Variants of a minibinder against ribosomal protein bL9

The binder covered a largely hydrophobic surface on large ribosomal subunit protein bL9 from Pseudomonadota, where leucine and isoleucine side chains from strands and loops lay beside the aromatic face of a helix. All structures and binding outcomes described here were computed, not measured.

Target sequence: MEHIKVILLQRVSKLGYIGDIVNVKPGYARNYLLPKKIALRATKENLKYFEDQKEQIQQANEAAKAEAQKVADKMGQLTITLVRQASEKGQLYGSVTSRDISAAIKELGYKVNAGQVDLSAPIKTVGVYEISVNLHPEISVMVKLSVAKSEEEAKQQMTTETEDTEKSENA

Starting minibinder, 67 residues: SREERLERFLIRMVTMIQQARFEPDKERKRKIYEKAKRELAAAKLSEGYAGLREFYSRVLDEILASQ

Here is the predicted structure of the unmutated complex.
Amino acid sequence: MEHIKVILLQRVSKLGYIGDIVNVKPGYARNYLLPKKIALRATKENLKYFEDQKEQIQQANEAAKAEAQKVADKMGQLTITLVRQASEKGQLYGSVTSRDISAAIKELGYKVNAGQVDLSAPIKTVGVYEISVNLHPEISVMVKLSVAKSEEEAKQQMTTETEDTEKSENA
Amino acid sequence: SREERLERFLIRMVTMIQQARFEPDKERKRKIYEKAKRELAAAKLSEGYAGLREFYSRVLDEILASQ
């Protein structure tokens, strides 16, 4: 007639994943889930403690999201420049990796690890790139990266790109 | 009671597994993993829960490897 609530300690096919609170038939709980330690009874004490733990995680996640949003707002449309040696055709003798990009961002005062930089393959040519930086699962910023043979070339690349973007938006 | 403390530990482990599963940063995920593994290894699990030590260790390993 009425089901009982349990907190899953293990993934149970077609019932739920670890940490899910589910309603089950009393016999199933008493003869299988509870004795086998697959689930805990959702007593008021266990539910209270579980919800407190989940709330702490959610509050920490919301605080982290709010902090990431502040950082995203400050970074805005951040532009970074990496000067590298390259061939006459613009091929780098090495490459630009996520570590290089994160280090450049850190020099500007933003705490970004290489793992937060969304770069599928190392950059091997001069040019202007748009790089996504993940500050939080729900917050990302786009960073413009100029890879150039000199600071002067980087400024020329960024000035041309900026003017083109502004013309497009004004049209 | 001792059973209540064990149940709270299990709920804490479940919570850390959920935290690690949804953590997008690889370094933070590894830190959660290492903390959970240490706490799991140190836990005094009653006979009925002994199998959960090995099970949670495997789950944490799978979560870390799924990056």

In the starting model, binder helix 1 set Ile11 against target Leu40, Asn46, Tyr49 and Phe50, and Val14 against target Leu9 and Ile18. Helix 3 covered target Leu9, Gln10 and Ile18. Each variant was built on and compared with the reference, the best design up to that point.

The R8L+I11K variant was predicted to bind far less avidly than the starting design. No reliable pose emerged. Lysine would bring a charge into the mostly nonpolar site of binder Ile11, a plausible cause, although the edit at position 8 was not tested separately.

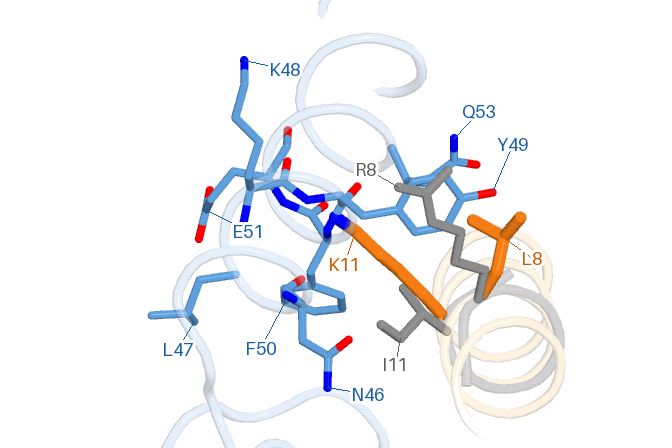
R8L+I11K laid onto the reference pose near target Asn46, Tyr49 and Phe50, with old side chains gray, new ones orange and target residues blue. The close-ups each come from a single predicted structure, whose polar contacts are dashed; the text goes by what most predictions agree on, which may be fewer bonds.

The R8A+V14A variant showed reduced binding in the prediction. It could not be placed with confidence. Binder Arg8 had rested on target Tyr49, and Val14 on target Leu9 and Ile18, so shortening both probably removed useful packing.

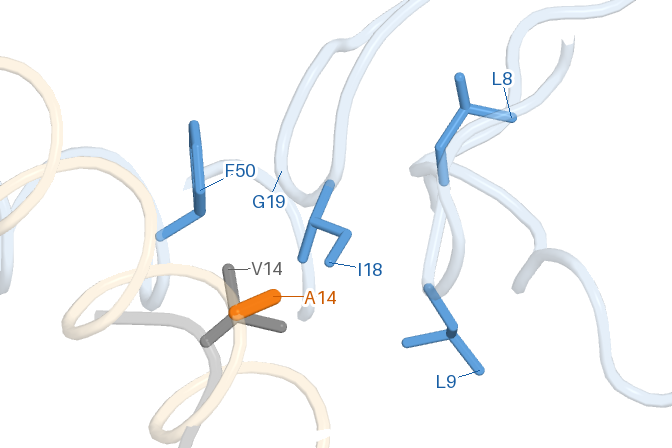
V14A with target Leu8, Leu9, Ile18, Gly19 and Phe50.

Swapping in R8Q was predicted to give a stronger binder, which became the reference. Glutamine lay against target Tyr49 as arginine had, while binder Leu10 lost touch with target Leu40, and binder Val59 with target Ile18. These contacts did not explain the gain.

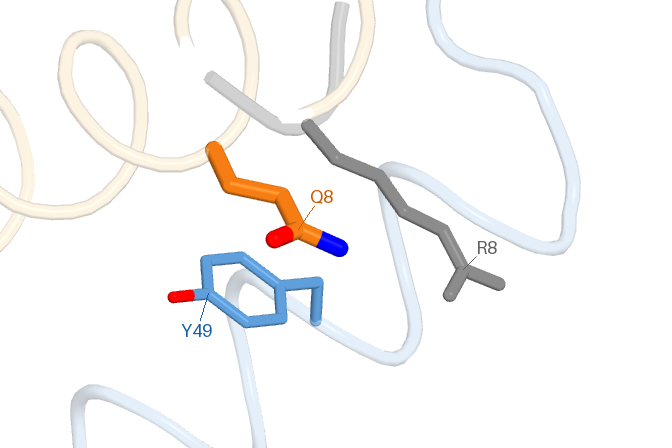
R8Q beside target Tyr49.

The I11F+Q18I variant was expected to bind far less avidly than the reference. Phe11 kept target Leu40 but traded Asn46, Tyr49 and Phe50 for Ile7 and Ala42. Binder Ile18 touched target Gly19 and Ile57, without the hydrogen bond that Gln18 had made to the Gly19 backbone. The pose shifted, separating binder Val14 from target Leu9. The ring may have been too bulky for the site, though either edit could have contributed.

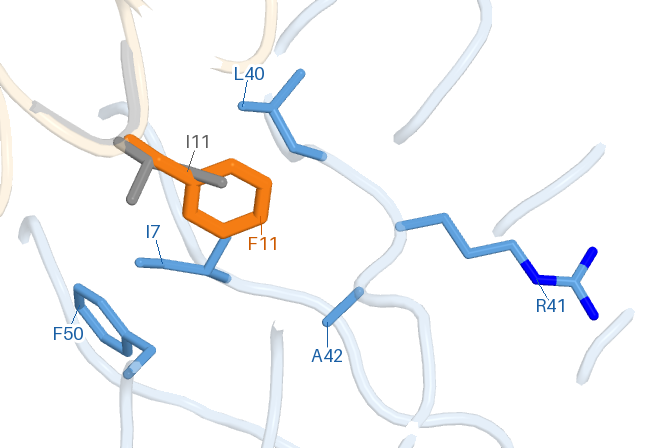
I11F with target Ile7, Leu40, Ala42 and Phe50, the old binder laid onto the new pose.

The Q8R+Q18E variant showed sharply reduced predicted binding. Its placement was uncertain. Besides undoing the earlier gain, it put a carboxylate where binder Gln18 had bonded to the backbone of target Gly19, and a negative charge may have been poorly accommodated there.

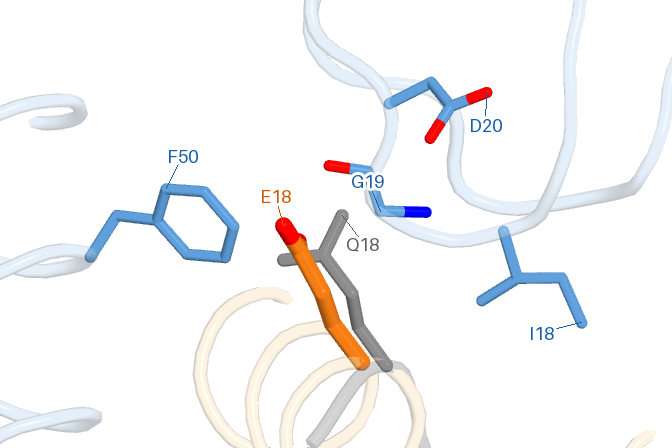
Q18E laid onto the reference pose near target Ile18, Gly19, Asp20 and Phe50.

Swapping in Q8H+L10F gave a weaker binder in the model. His8 and Phe10 kept their respective target partners, Tyr49 and Leu9, but the binder moved. Its Val14 left target Leu9 and Gly19 for Phe50, and its Arg12 lost a hydrogen bond to target Gln53. Added bulk may have displaced helix 1.

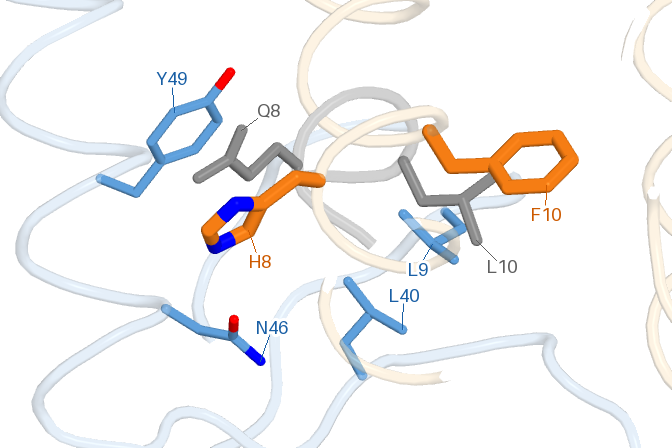
Q8H+L10F with target Leu9, Leu40, Asn46 and Tyr49.

The Q18T+K31E variant was predicted to bind much less avidly than the reference. Thr18 hydrogen-bonded to the target backbone at Ile18 instead of Gly19, and position 31 in helix 2 made no lasting contact before or after. Binder Leu52 and Phe55 came away from target Gln10 and Ile18, respectively, suggesting a loosened helix 3, but the responsible edit was unclear.

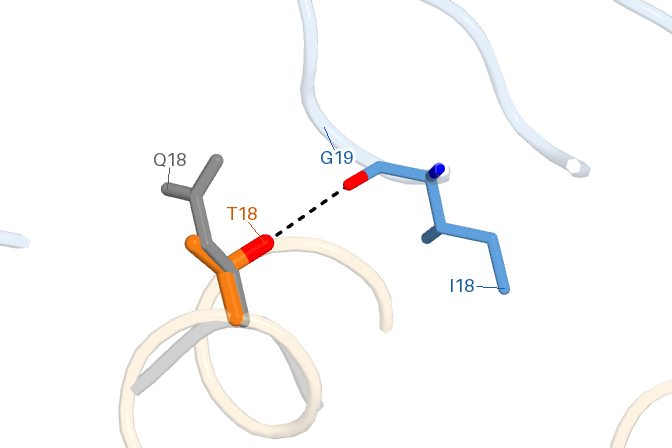
Q18T with target Ile18 and Gly19, the old binder laid onto the new pose.

The F22A+L52R variant showed improved computed binding, and both edits were carried forward. Binder Leu52 had leaned on target Gln10, whereas the longer Arg52 donated a hydrogen bond to the backbone of target Lys37. Binder Tyr49 also reached target Leu9, and binder Val59 regained target Ile18. Position 22 had no stable contact in either form, so the new bond was a plausible explanation, although neither edit was isolated.

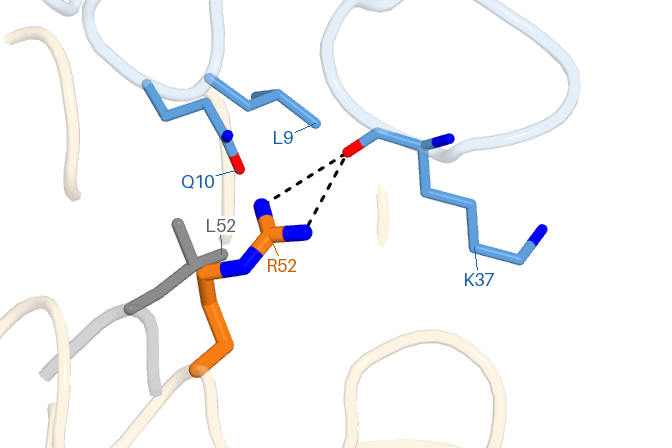
L52R with target Leu9, Gln10 and Lys37.

Swapping in R21D+Y56H was expected to leave a far weaker binder. No dependable complex was obtained. Binder Arg21 had lain against target Tyr17, and binder Tyr56 had both covered target Leu9 and bonded to its backbone. The shorter replacements may have failed to reach these partners.

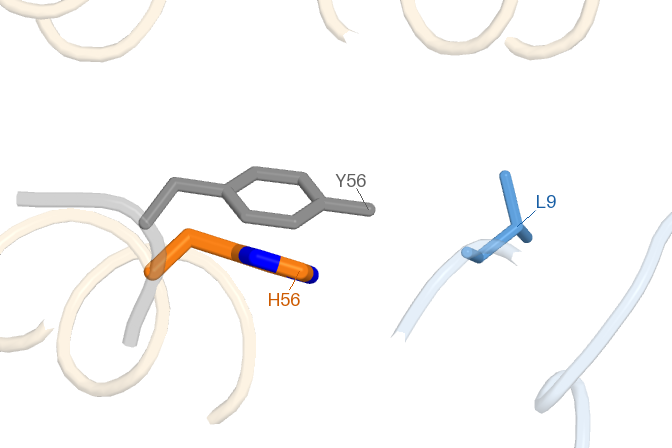
Y56H laid onto the reference pose beside target Leu9.

The L10M+V59M variant was predicted to bind more avidly than the reference and replaced it. Met10 kept the contact with target Leu9, while Met59 gave up target Ile18. Binder Glu3 gained a salt bridge to target Lys37, and binder Val14 and Arg28 reached target Phe50 and Pro137, respectively, although some contacts with target Ile7 and Gly19 lapsed. Flexible methionine may have let the interface settle differently, but the two edits could not be separated.

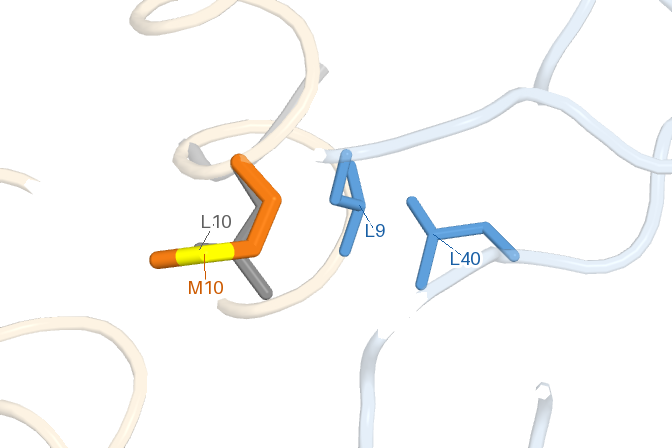
L10M with target Leu9 and Leu40.

The Q19D+D25T variant showed greatly reduced binding in the model. It had no trustworthy pose. Binder Gln19 had touched target Ile57, and binder Asp25 target Pro137. A short, charged aspartate would probably suit the isoleucine poorly, and the loop edit may also have mattered.

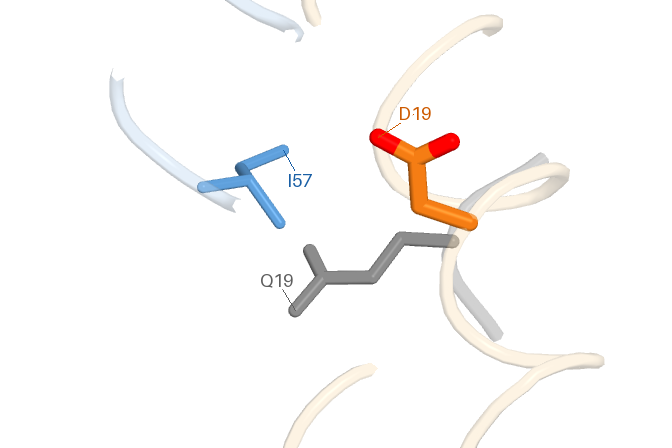
Q19D laid onto the reference pose beside target Ile57.

Swapping in Q18L+E27D was predicted to leave an about equally good binder, and the reference stood. Leu18 exchanged a hydrogen bond to the backbone of target Ile18 for nonpolar contact with target Phe50, perhaps an even trade. Binder position 27 still had no steady partner on the target.

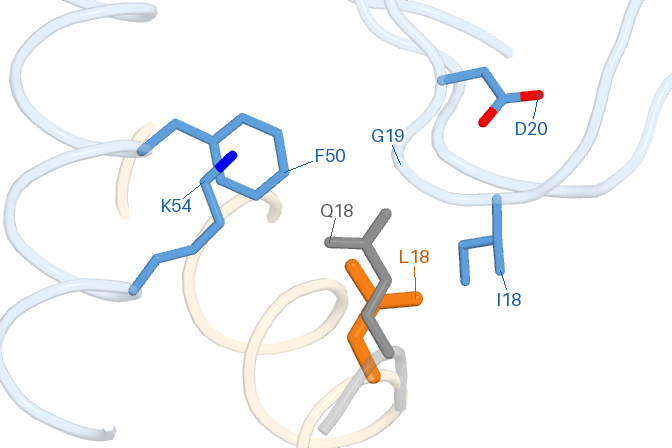
Q18L with target Ile18, Gly19, Asp20, Phe50 and Lys54.

The Q8R variant was expected to bind about as well as the reference and was not kept. Both side chains rested on target Tyr49. The earlier advantage of glutamine thus seemed to depend on the rest of the binder.

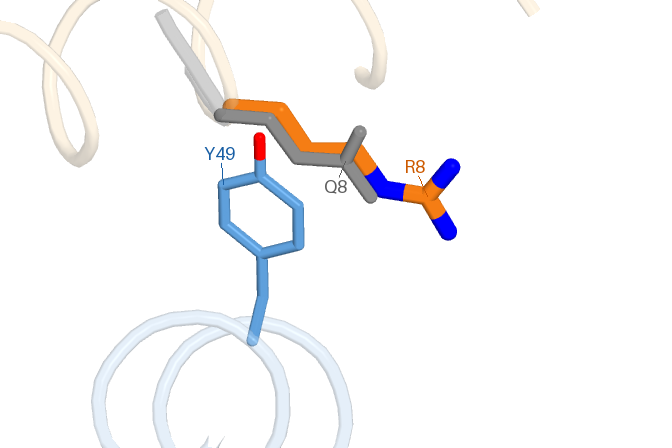
Q8R beside target Tyr49.

The Q18W variant showed essentially unchanged predicted binding and was set aside. Tryptophan lost the backbone bond to target Ile18 but lay against target Lys54 and Ile57. Binder Arg28 also left target Pro137, and binder Arg52 lost a bond to the backbone of target Leu9. The new packing may have offset these losses.

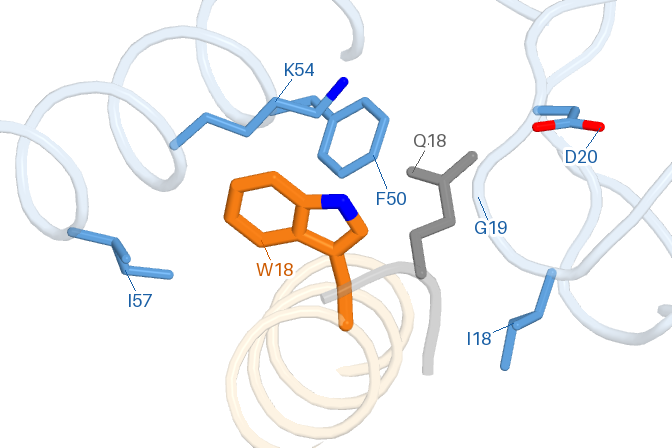
Q18W with target Ile18, Phe50, Lys54 and Ile57.

Swapping in E7R+M10F was computed to give a much weaker binder. Its position on the target was unresolved. Binder Glu7 had touched target Leu40 and hydrogen-bonded to Asn46, an arrangement that arginine might not reproduce. Phenylalanine at position 10 had now appeared in two poorer variants, suggesting crowding near target Leu9, but was never tested alone.

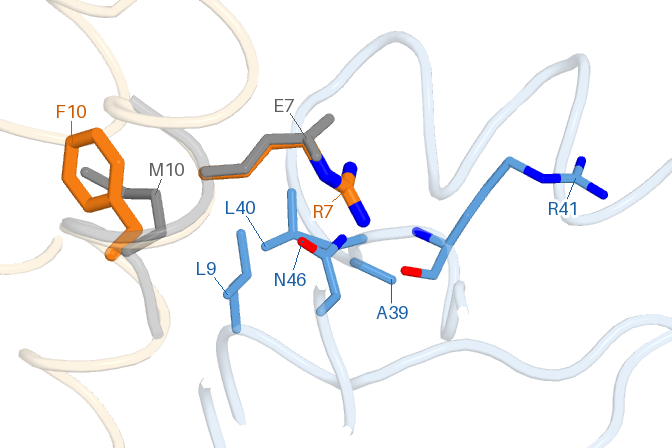
E7R+M10F laid onto the reference pose near target Leu9, Leu40, Arg41 and Asn46.

The Q8F variant was predicted to bind about as well as the reference, which was retained. The ring kept target Tyr49 and added Glu45, so extra contact here apparently brought little benefit.

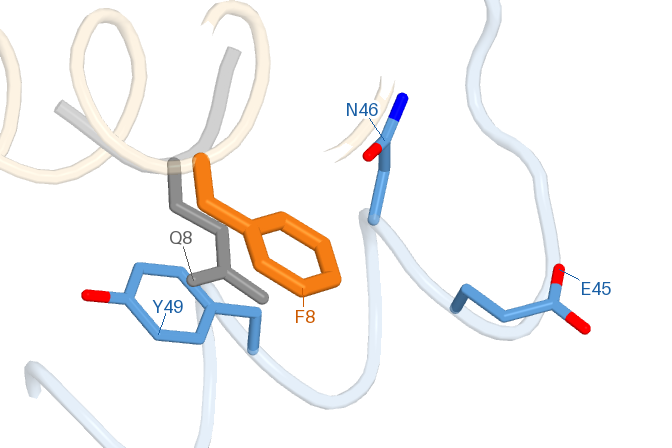
Q8F with target Glu45, Asn46 and Tyr49.

The I17M variant showed roughly unchanged modelled binding and was not adopted. Methionine met target Ile18 as isoleucine had, suggesting that either nonpolar side chain sufficed.

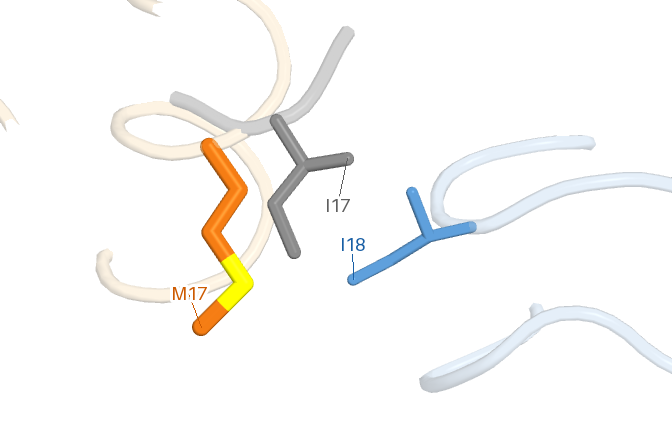
I17M beside target Ile18.

The best design overall carried R8Q+L10M+F22A+L52R+V59M. It had a confidently modelled interface and was predicted to bind far better than the starting design.

Final sequence: SREERLEQFMIRMVTMIQQARAEPDKERKRKIYEKAKRELAAAKLSEGYAGRREFYSRMLDEILASQ

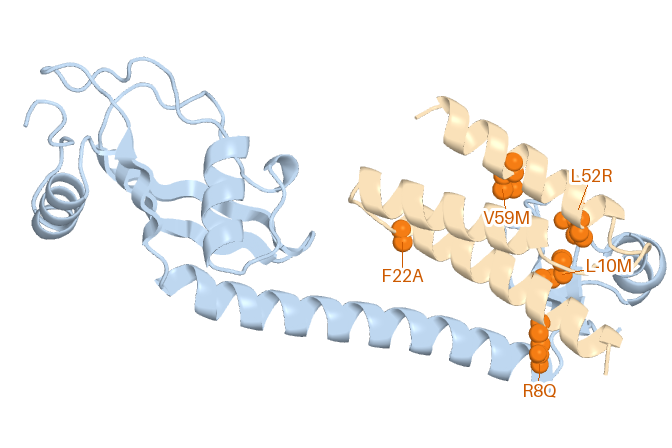
The final complex, with the target pale blue, the binder pale orange and side chains that differ from the start as orange spheres.

Taken together, the predictions favored an aliphatic core on binder helix 1, with Met10, Ile11 and Val14 covering target Leu9, Ile18, Leu40, Tyr49 and Phe50. Around it they favored polar partners: binder Glu7 for target Asn46, binder Glu3 for target Lys37, and binder Arg52 and Tyr56 as long hydrogen-bond donors to the target backbone at Lys37 and Leu9. In the final background, binder position 8 accepted glutamine, arginine or phenylalanine, position 17 isoleucine or methionine, and position 18 glutamine, leucine or tryptophan. The binder changes to avoid, all inferred from paired edits, were charge or an aromatic ring at 11, phenylalanine at 10, truncation at 14, charge reversal at 7, acidic residues at 18, 19 or 21, beta-branched residues at 18, and histidine at 56.